Binder mutations at a strand edge and helical patch of mycothiol acetyltransferase

The site on mycothiol acetyltransferase from Actinomycetes posed two chemical problems. An exposed strand edge offered backbone hydrogen bonds among charged side chains, while the neighbouring helices presented a mixture of greasy and polar groups. A 70-residue minibinder had to complement both surfaces at once. All structures and binding outcomes described here were predicted by computation, and none was measured.

Target sequence: MATATVRPATDDDVDAIMGIQDRTWRTAYAGLLPEEAFASLTSDAARSHWTDAVHAGDGFHLLVALEGDEIVGFAAAARYAGAGDLSIAEVSALLVEPRWGRRGHGGRLLATAATALRAAGEQTGRVWVPEADAASRGFYARAGWEPDGAVRTLDTGTGTIREIRMAGTLDLRLVE

Starting binder sequence: MEERRRIRRRLLYEVKVPPSPNSYVELKVIEDKYDDGSTEERIIVRGSGDGSTQADKYELLFQYLRMNRI

Here is the predicted structure of the unmutated complex.
Amino acid sequence: MATATVRPATDDDVDAIMGIQDRTWRTAYAGLLPEEAFASLTSDAARSHWTDAVHAGDGFHLLVALEGDEIVGFAAAARYAGAGDLSIAEVSALLVEPRWGRRGHGGRLLATAATALRAAGEQTGRVWVPEADAASRGFYARAGWEPDGAVRTLDTGTGTIREIRMAGTLDLRLVE
Amino acid sequence: MEERRRIRRRLLYEVKVPPSPNSYVELKVIEDKYDDGSTEERIIVRGSGDGSTQADKYELLFQYLRMNRI
């Protein structure tokens, strides 16, 4: 029985999370970063990062999306500590396997994260999206988020990647 | 004129790998704010040295991208 669900990540999910990030970023950045850059996505440091994230606790939400028993996506989101008195959270990752795209997994991940963040008192979400990634921009636009006027450039000395920040309410109108 | 003017520049974040005689790696994040209210961040990674320095450069970039800002 193939059931689409979202749940908090556990230690057993770390390898799947790293794999999803590796495969999605290789596809997304294939023309912009050299092949050796992607080795860092499966490094010991990356494993330690995701292991720590599973155990981070209060305020940090690491979620996995499942199709049946297969982990097909994940999201990481937490309160933006630099917000001061503002109730702002940031989605630092929301990634779905390309072959599982457009099956609602991204929406379930965002909705589940938004619900948890709202329960913790956050009202606004933010995300950085590659400017050239029309699919991701469209996804967040359908959730009611919009470019907020911030942009950033990732500059490696041999190339650049431009991203825009999108922001909107964590009270998602598409939650069903 | 429609060109905007920068009114503020800040260093938001900086990490350096400990120095060695023949290599270094660093990541800096600089924020520019403009008079129309827009902002631009630059995430700058640089390294000098052998191939392991290139790997360290990309490792710092991805660590920053994965990190929730606290």

In the starting model, the binder's third strand paired with the target between Gly149 and Asp155. The binder's helix lay against target residues including Trp25, Pro34 and Leu41, and its tail reached target Tyr80 and Ala81. Each variant was compared with the parent sequence, meaning the best design up to that point. Mutations were combined, so their individual contributions could only be inferred.

Variant 1. The interface after Glu41→Lys, Arg46→Lys and Lys57→Tyr was predicted to be far less stable, and the parent was kept. No reliable binding geometry emerged. In the parent, binder Glu41 lay against target Trp128 and Arg152, where a lysine might be repelled by the arginine. Binder Arg46 had formed a salt bridge with target Asp155, and binder Lys57 a hydrogen bond to the backbone of target Thr156.

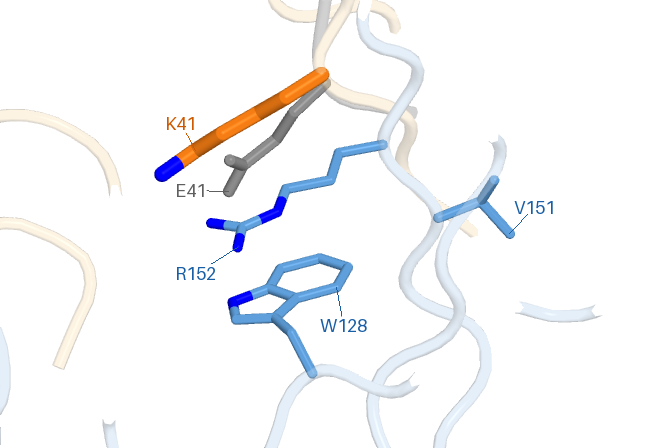
Glu41→Lys is shown beside target Trp128, Val151 and Arg152, with the old side chain gray, the new one orange and target residues blue. Only one of the repeated predictions is pictured each time, with dashes for its possible hydrogen bonds; some don't hold up in repeat predictions, and the text doesn't count them.

Variant 2. Introducing Ile44→Leu, Glu59→Lys and Arg66→Tyr decreased the predicted affinity, so none was retained. Binder Leu44 made firmer contact with target Asp155, but Lys59 gave up the hydrogen bond to target Ser40 and rested against target Ala45. Binder Tyr66 touched target Trp25 in place of the arginine's broader contact with target Gln21, Ala46, His49 and Trp50. The backbone pairing of binder Thr39 with target Gly149 was also lost.

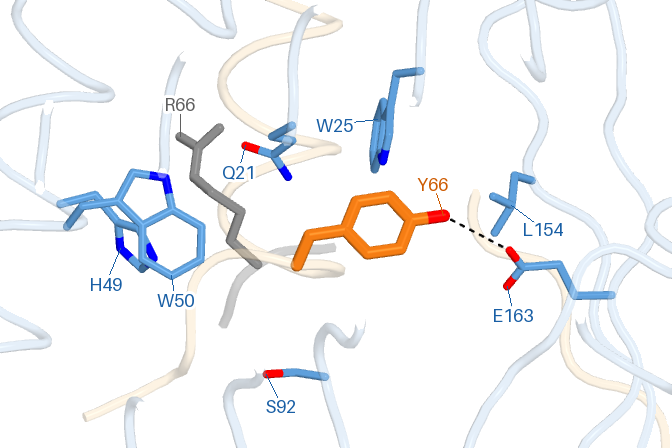
Arg66→Tyr is shown with target Gln21, Trp25, His49 and Trp50.

Variant 3. With Arg42→Tyr, Tyr58→Phe and Arg66→Tyr, the complex was expected to be about as stable as before, and the parent remained. Binder Tyr42 settled against target Thr153, and Phe58 added target Leu33 and Thr156 to the existing contacts with Pro34 and Ala37. Binder Tyr66 hydrogen-bonded to target Gln21 and kept His49, but left Ala46 and Trp50. Gains and losses may have cancelled.

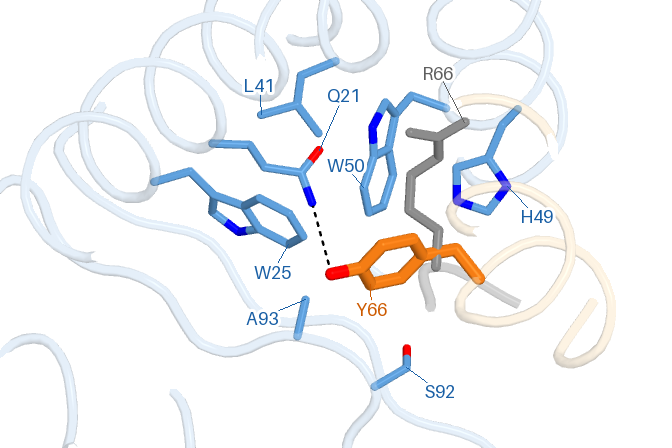
Arg66→Tyr is shown among target Gln21, Trp25, Leu41, His49 and Trp50.

Variant 4. After Ile43→Met, Lys57→His and Phe62→His, the modelled interface was much less stable, and the variant was discarded. The binder could not be placed with confidence. Its Ile43 had covered target Arg152 and Leu154, while its Phe62 had nestled among target Trp25, Leu33, Ser40 and Leu41. A polar histidine probably suited that greasy patch poorly, and it could also have lacked the reach of binder Lys57 toward target Thr156.

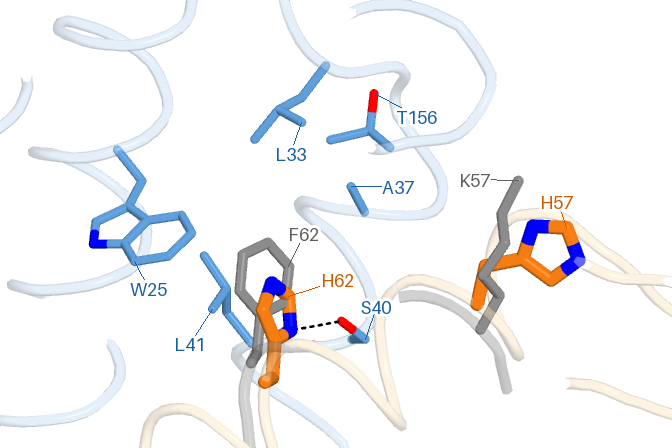
Phe62→His and Lys57→His are shown with target Trp25, Leu33, Leu41 and Thr156.

Variant 5. Introducing Thr39→Val, Val45→Met and Arg46→His lowered the computed affinity, leaving the parent in place. Binder Val39 preserved the strand pairing and added contact with target Ala150. However, binder Met45 lost its backbone hydrogen bond to target Asp155 and its contact with Thr156, and binder His46 did not replace the salt bridge. This end of the paired strands appeared to have loosened.

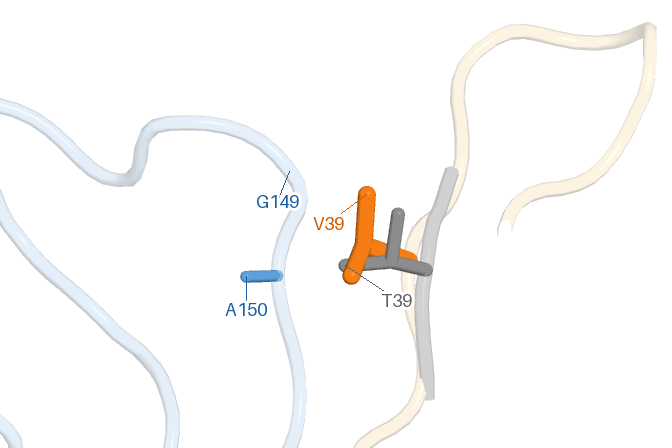
Thr39→Val is shown next to target Gly149 and Ala150.

Variant 6. With Glu41→Tyr, Tyr58→Phe and Ile70→Ser, the complex was predicted to be more stable, and this variant became the parent sequence. Binder Tyr41 kept the backbone bonds to target Val151 and Thr153, and its ring plausibly offered target Trp128 and Arg152 a better packing surface than glutamate had. Binder Phe58 added contact with target Thr156, although the same mutation had brought no net gain in the company it had in variant 3. Binder Ser70 exchanged contact with target Ala81 for a hydrogen bond to Tyr80, and binder Asn68 gained one to the backbone of target Arg79.

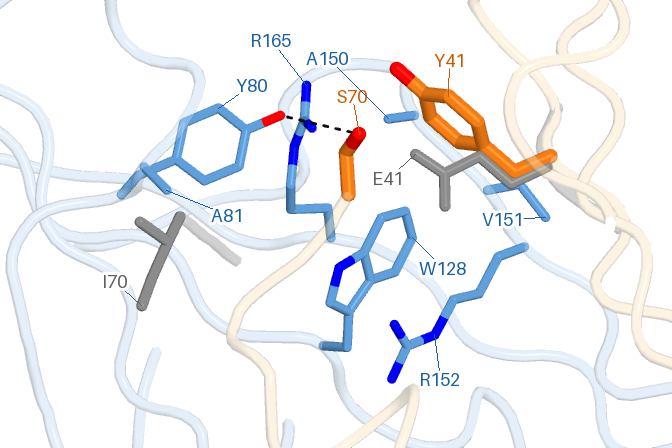
Glu41→Tyr and Ile70→Ser are shown with target Tyr80, Ala81, Trp128 and Arg152.

Variant 7. The interface after Thr39→Trp, Gln54→Tyr and Leu65→Gly was computed to be far less stable, and these mutations were dropped. The model gave no dependable arrangement. Glycine removed the binder side chain that had covered target Leu154 and may have weakened the helix. The bulky aromatics might also have fitted poorly where binder Thr39 had paired with target Val151 and binder Gln54 had met target Glu36.

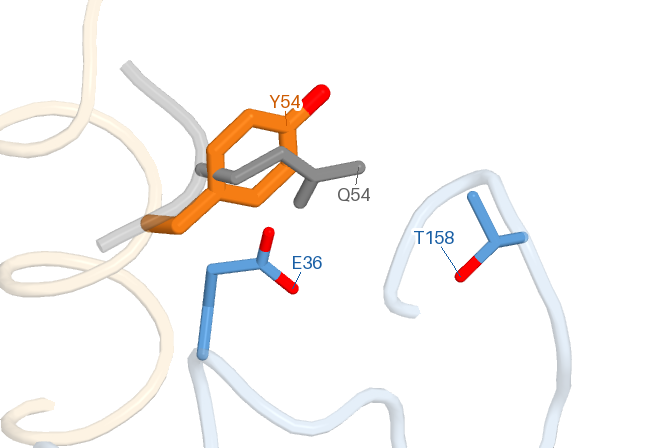
Gln54→Tyr, laid onto the parent's pose, is shown near target Glu36 and Thr158.

Variant 8. Introducing Gln54→Ile, Glu59→Ser and Phe62→Thr sharply decreased the predicted affinity, and the parent stood. Placement was again uncertain. Threonine was probably too small to replace binder Phe62 against target Trp25 and Leu41, and serine may have been too short to reproduce binder Glu59's hydrogen bond to target Ser43. Binder Ile54 also offered no polar group to target Glu36.

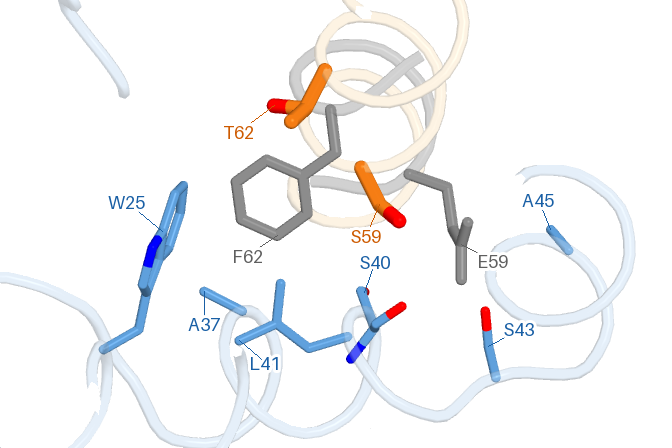
Phe62→Thr and Glu59→Ser, laid onto the parent's pose, are shown with target Trp25, Ser40, Leu41 and Ser43.

Variant 9. With Tyr41→Gln, Arg46→His and Phe62→Val, the complex was expected to be much less stable, so the variant was set aside. Binder Gln41 maintained the strand pairing but lost target Trp128, and His46 abandoned target Asp155. Binder Val62 retained target Trp25 but no longer reached Ala37, Ser40 or Leu41, suggesting that this position needed size as well as hydrophobicity.

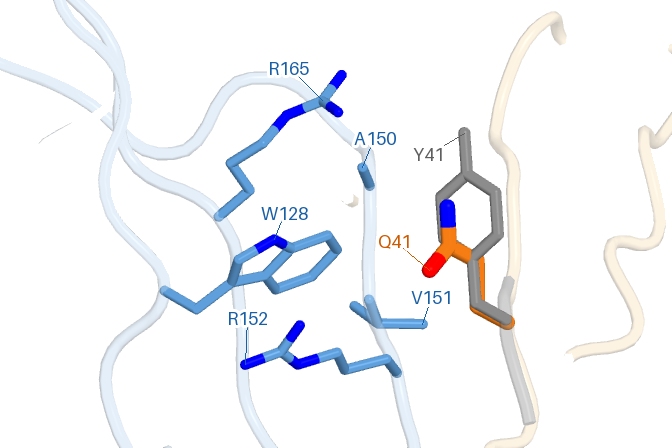
Tyr41→Gln is shown beside target Trp128, Val151 and Arg152.

Variant 10. After Ile43→His, Lys57→Thr and Asn68→Ile, the predicted interface was far less stable, and nothing was carried forward. No trustworthy complex was obtained. Binder His43 put a polar ring where isoleucine had met target Leu154, and binder Thr57 was probably too short to reach target Thr156. Isoleucine lacked the amide with which binder Asn68 could bond to the backbone of target Arg79.

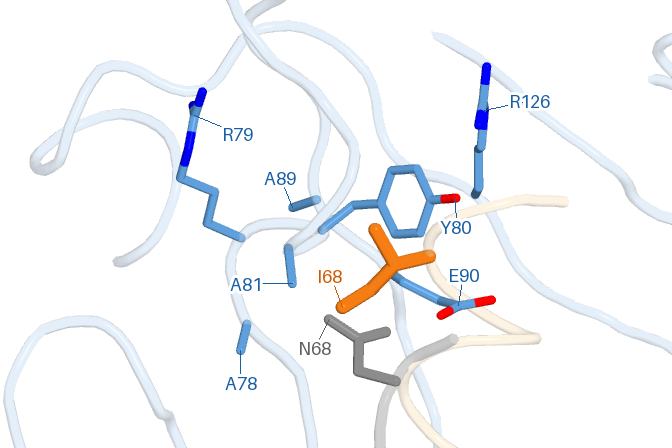
Asn68→Ile, laid onto the parent's pose, is shown near target Arg79, Tyr80, Ala81 and Glu90.

Variant 11. Introducing Gly51→Pro, Ala55→Gln and Arg69→His increased the predicted affinity, and this variant became the parent sequence. Binder Gln55 reached target Ala39 and Ser40, whereas alanine had only grazed the surface. Binder His69, like the arginine before it, made marginal contact, while binder Asn68 exchanged target Glu90 for Tyr80. Position 51 of the binder made no lasting contact before or after, so any benefit from proline was presumably indirect, perhaps through stiffening the start of the helix.

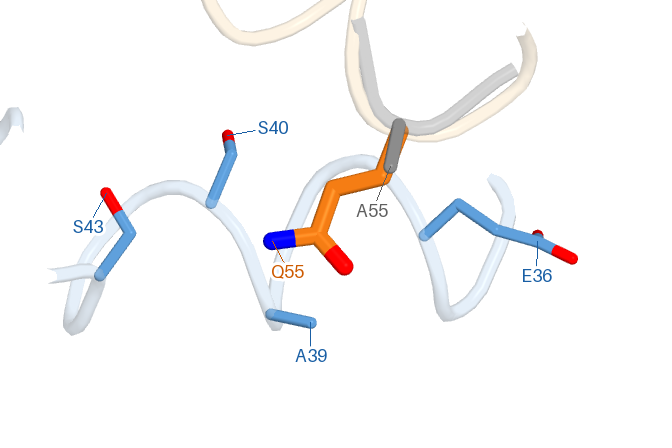
Ala55→Gln is shown with target Glu36, Ala39, Ser40 and Ser43.

Variant 12. With Thr39→Val, Leu65→Tyr and Asn68→Trp, the modelled complex was less stable, and the parent was retained. Binder Val39 left the strand pairing intact. Binder Tyr65 kept target Leu154, added Trp25, and hydrogen-bonded to Arg152 and Glu163. These gains apparently did not offset binder Trp68 losing the backbone bonds to target Arg79 and Ala81, or binder Gln55 leaving target Ala39 and Ser40.

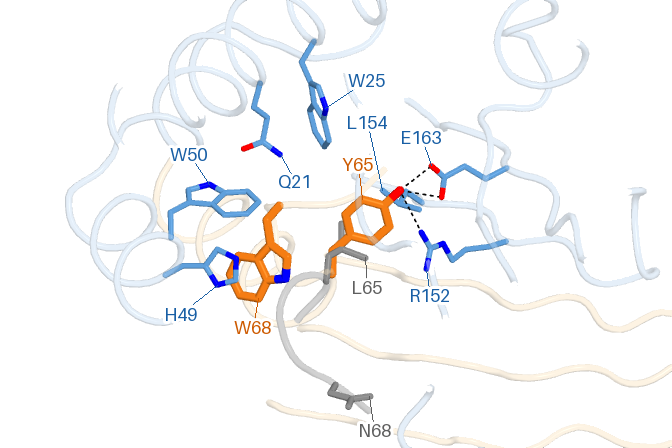
Asn68→Trp and Leu65→Tyr are shown with target Trp25, His49, Arg152 and Glu163, with the old binder laid onto the new pose.

Variant 13. The interface after Ile44→Val, Glu59→Lys and Leu65→Tyr was predicted to be much less stable, and the variant was rejected. Binder position 44 remained peripheral, but Lys59 lost the glutamate's contacts with target Ser40 and Ser43. Binder Tyr65 reached target Trp25 and Glu163 while leaving Leu154. As in variant 12, its new hydrogen bonding came with losses elsewhere, here including binder Val45 against target Thr156.

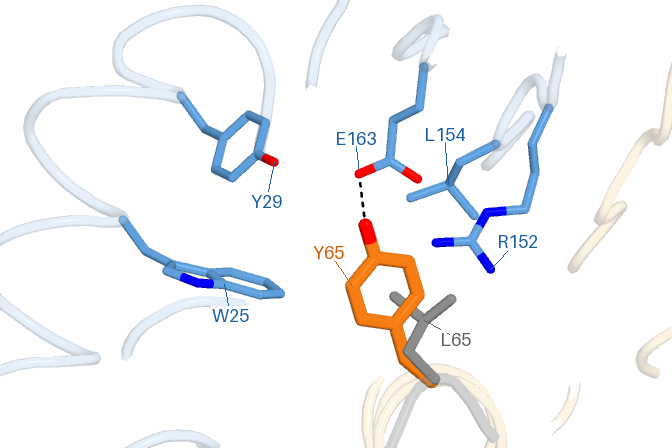
Leu65→Tyr is shown among target Trp25, Arg152, Leu154 and Glu163.

Variant 14. Introducing Lys57→Tyr, Phe58→Leu and His69→Ser greatly decreased the computed affinity, so the parent was unchanged. The binder shifted on the target. Its Tyr57 still bonded to the backbone of target Thr156 and also touched Pro34, so that bond alone was evidently not enough. The smaller binder Leu58 lost target Pro34 and Thr156, which may have unseated the helix, and binder Ser69 made no persistent contact.

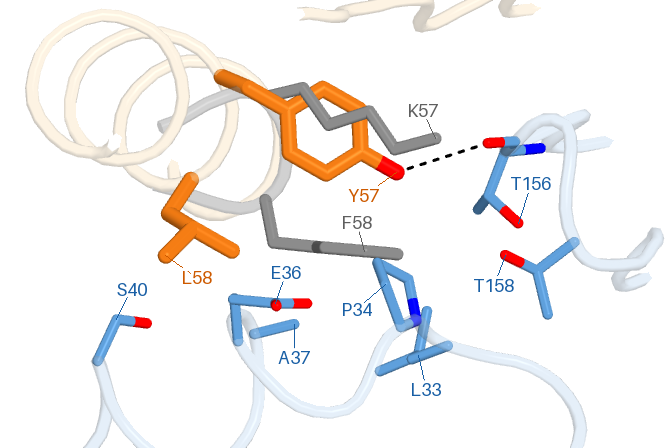
Phe58→Leu and Lys57→Tyr are shown with target Pro34, Glu36, Ala37 and Thr156.

Variant 15. With Glu40→Gln, Arg46→Gly and Phe58→Tyr, the complex was expected to be far less stable, and these mutations were not adopted. Binder Gln40 remained at the margin, and Tyr58 touched the same target residues as phenylalanine. The clearest loss was at binder Gly46, which gave up the salt bridge to target Asp155 and the contact with Gly157. Binder Gln55 also withdrew from target Ala39 and Ser40.

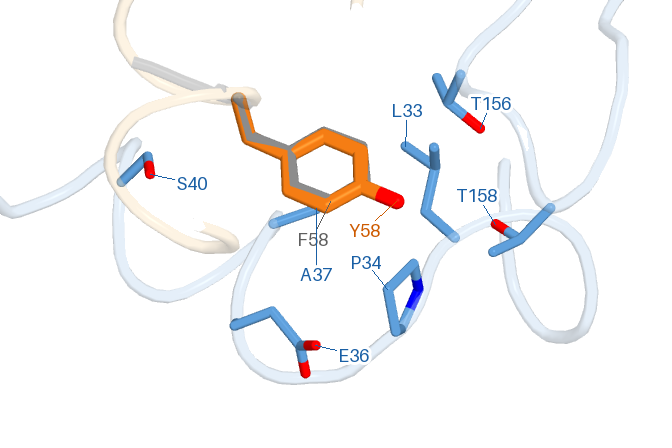
Phe58→Tyr is shown with target Pro34, Glu36, Ala37 and Thr156.

Variant 11 was the best design overall, with a confidently modelled interface and better predicted binding than the start. It carried Glu41→Tyr, Gly51→Pro, Ala55→Gln, Tyr58→Phe, Arg69→His and Ile70→Ser.

Final binder sequence: MEERRRIRRRLLYEVKVPPSPNSYVELKVIEDKYDDGSTEYRIIVRGSGDPSTQQDKFELLFQYLRMNHS

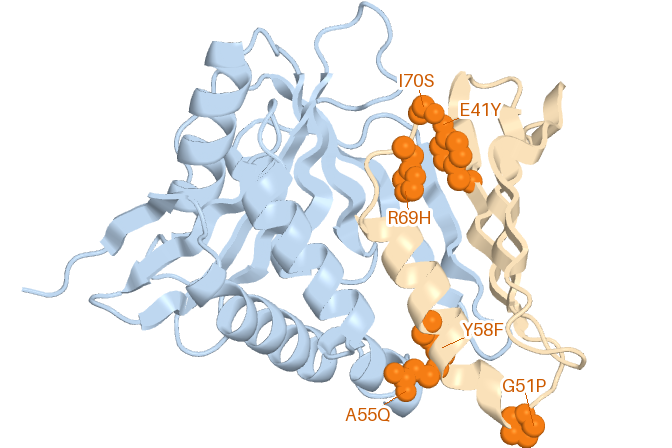
The final complex is shown with the target pale blue, the binder pale orange and side chains that differ from the start as orange spheres.

The predictions favored a binder strand paired with the target from Gly149 to Asp155 through positions 39, 41, 43 and 45. Along it, they favored an aromatic residue at 41 against target Trp128 and Arg152, branched hydrophobic residues at 43 and 45 against target Leu154 and Thr156, and arginine at 46 for target Asp155.

On the binder helix, they favored phenylalanine at 58 over target Pro34 and Ala37, phenylalanine at 62 against target Trp25 and Leu41, and leucine at 65 against target Leu154. Long polar side chains suited the rim: binder Lys57 at target Thr156, and binder Gln55 and Glu59 around target Ser40. In the binder's tail, Asn68 supplied hydrogen bonds to the backbone of target Arg79 and Ala81.

The predictions disfavored every variant that replaced binder Ile43, Arg46, Lys57, Glu59, Phe62, Leu65 or Asn68, although none of these mutations was tested alone. The changes to avoid appeared to be shrinking the aromatic anchors, making the greasy contacts polar, and trading established salt bridges or backbone bonds for extra bulk.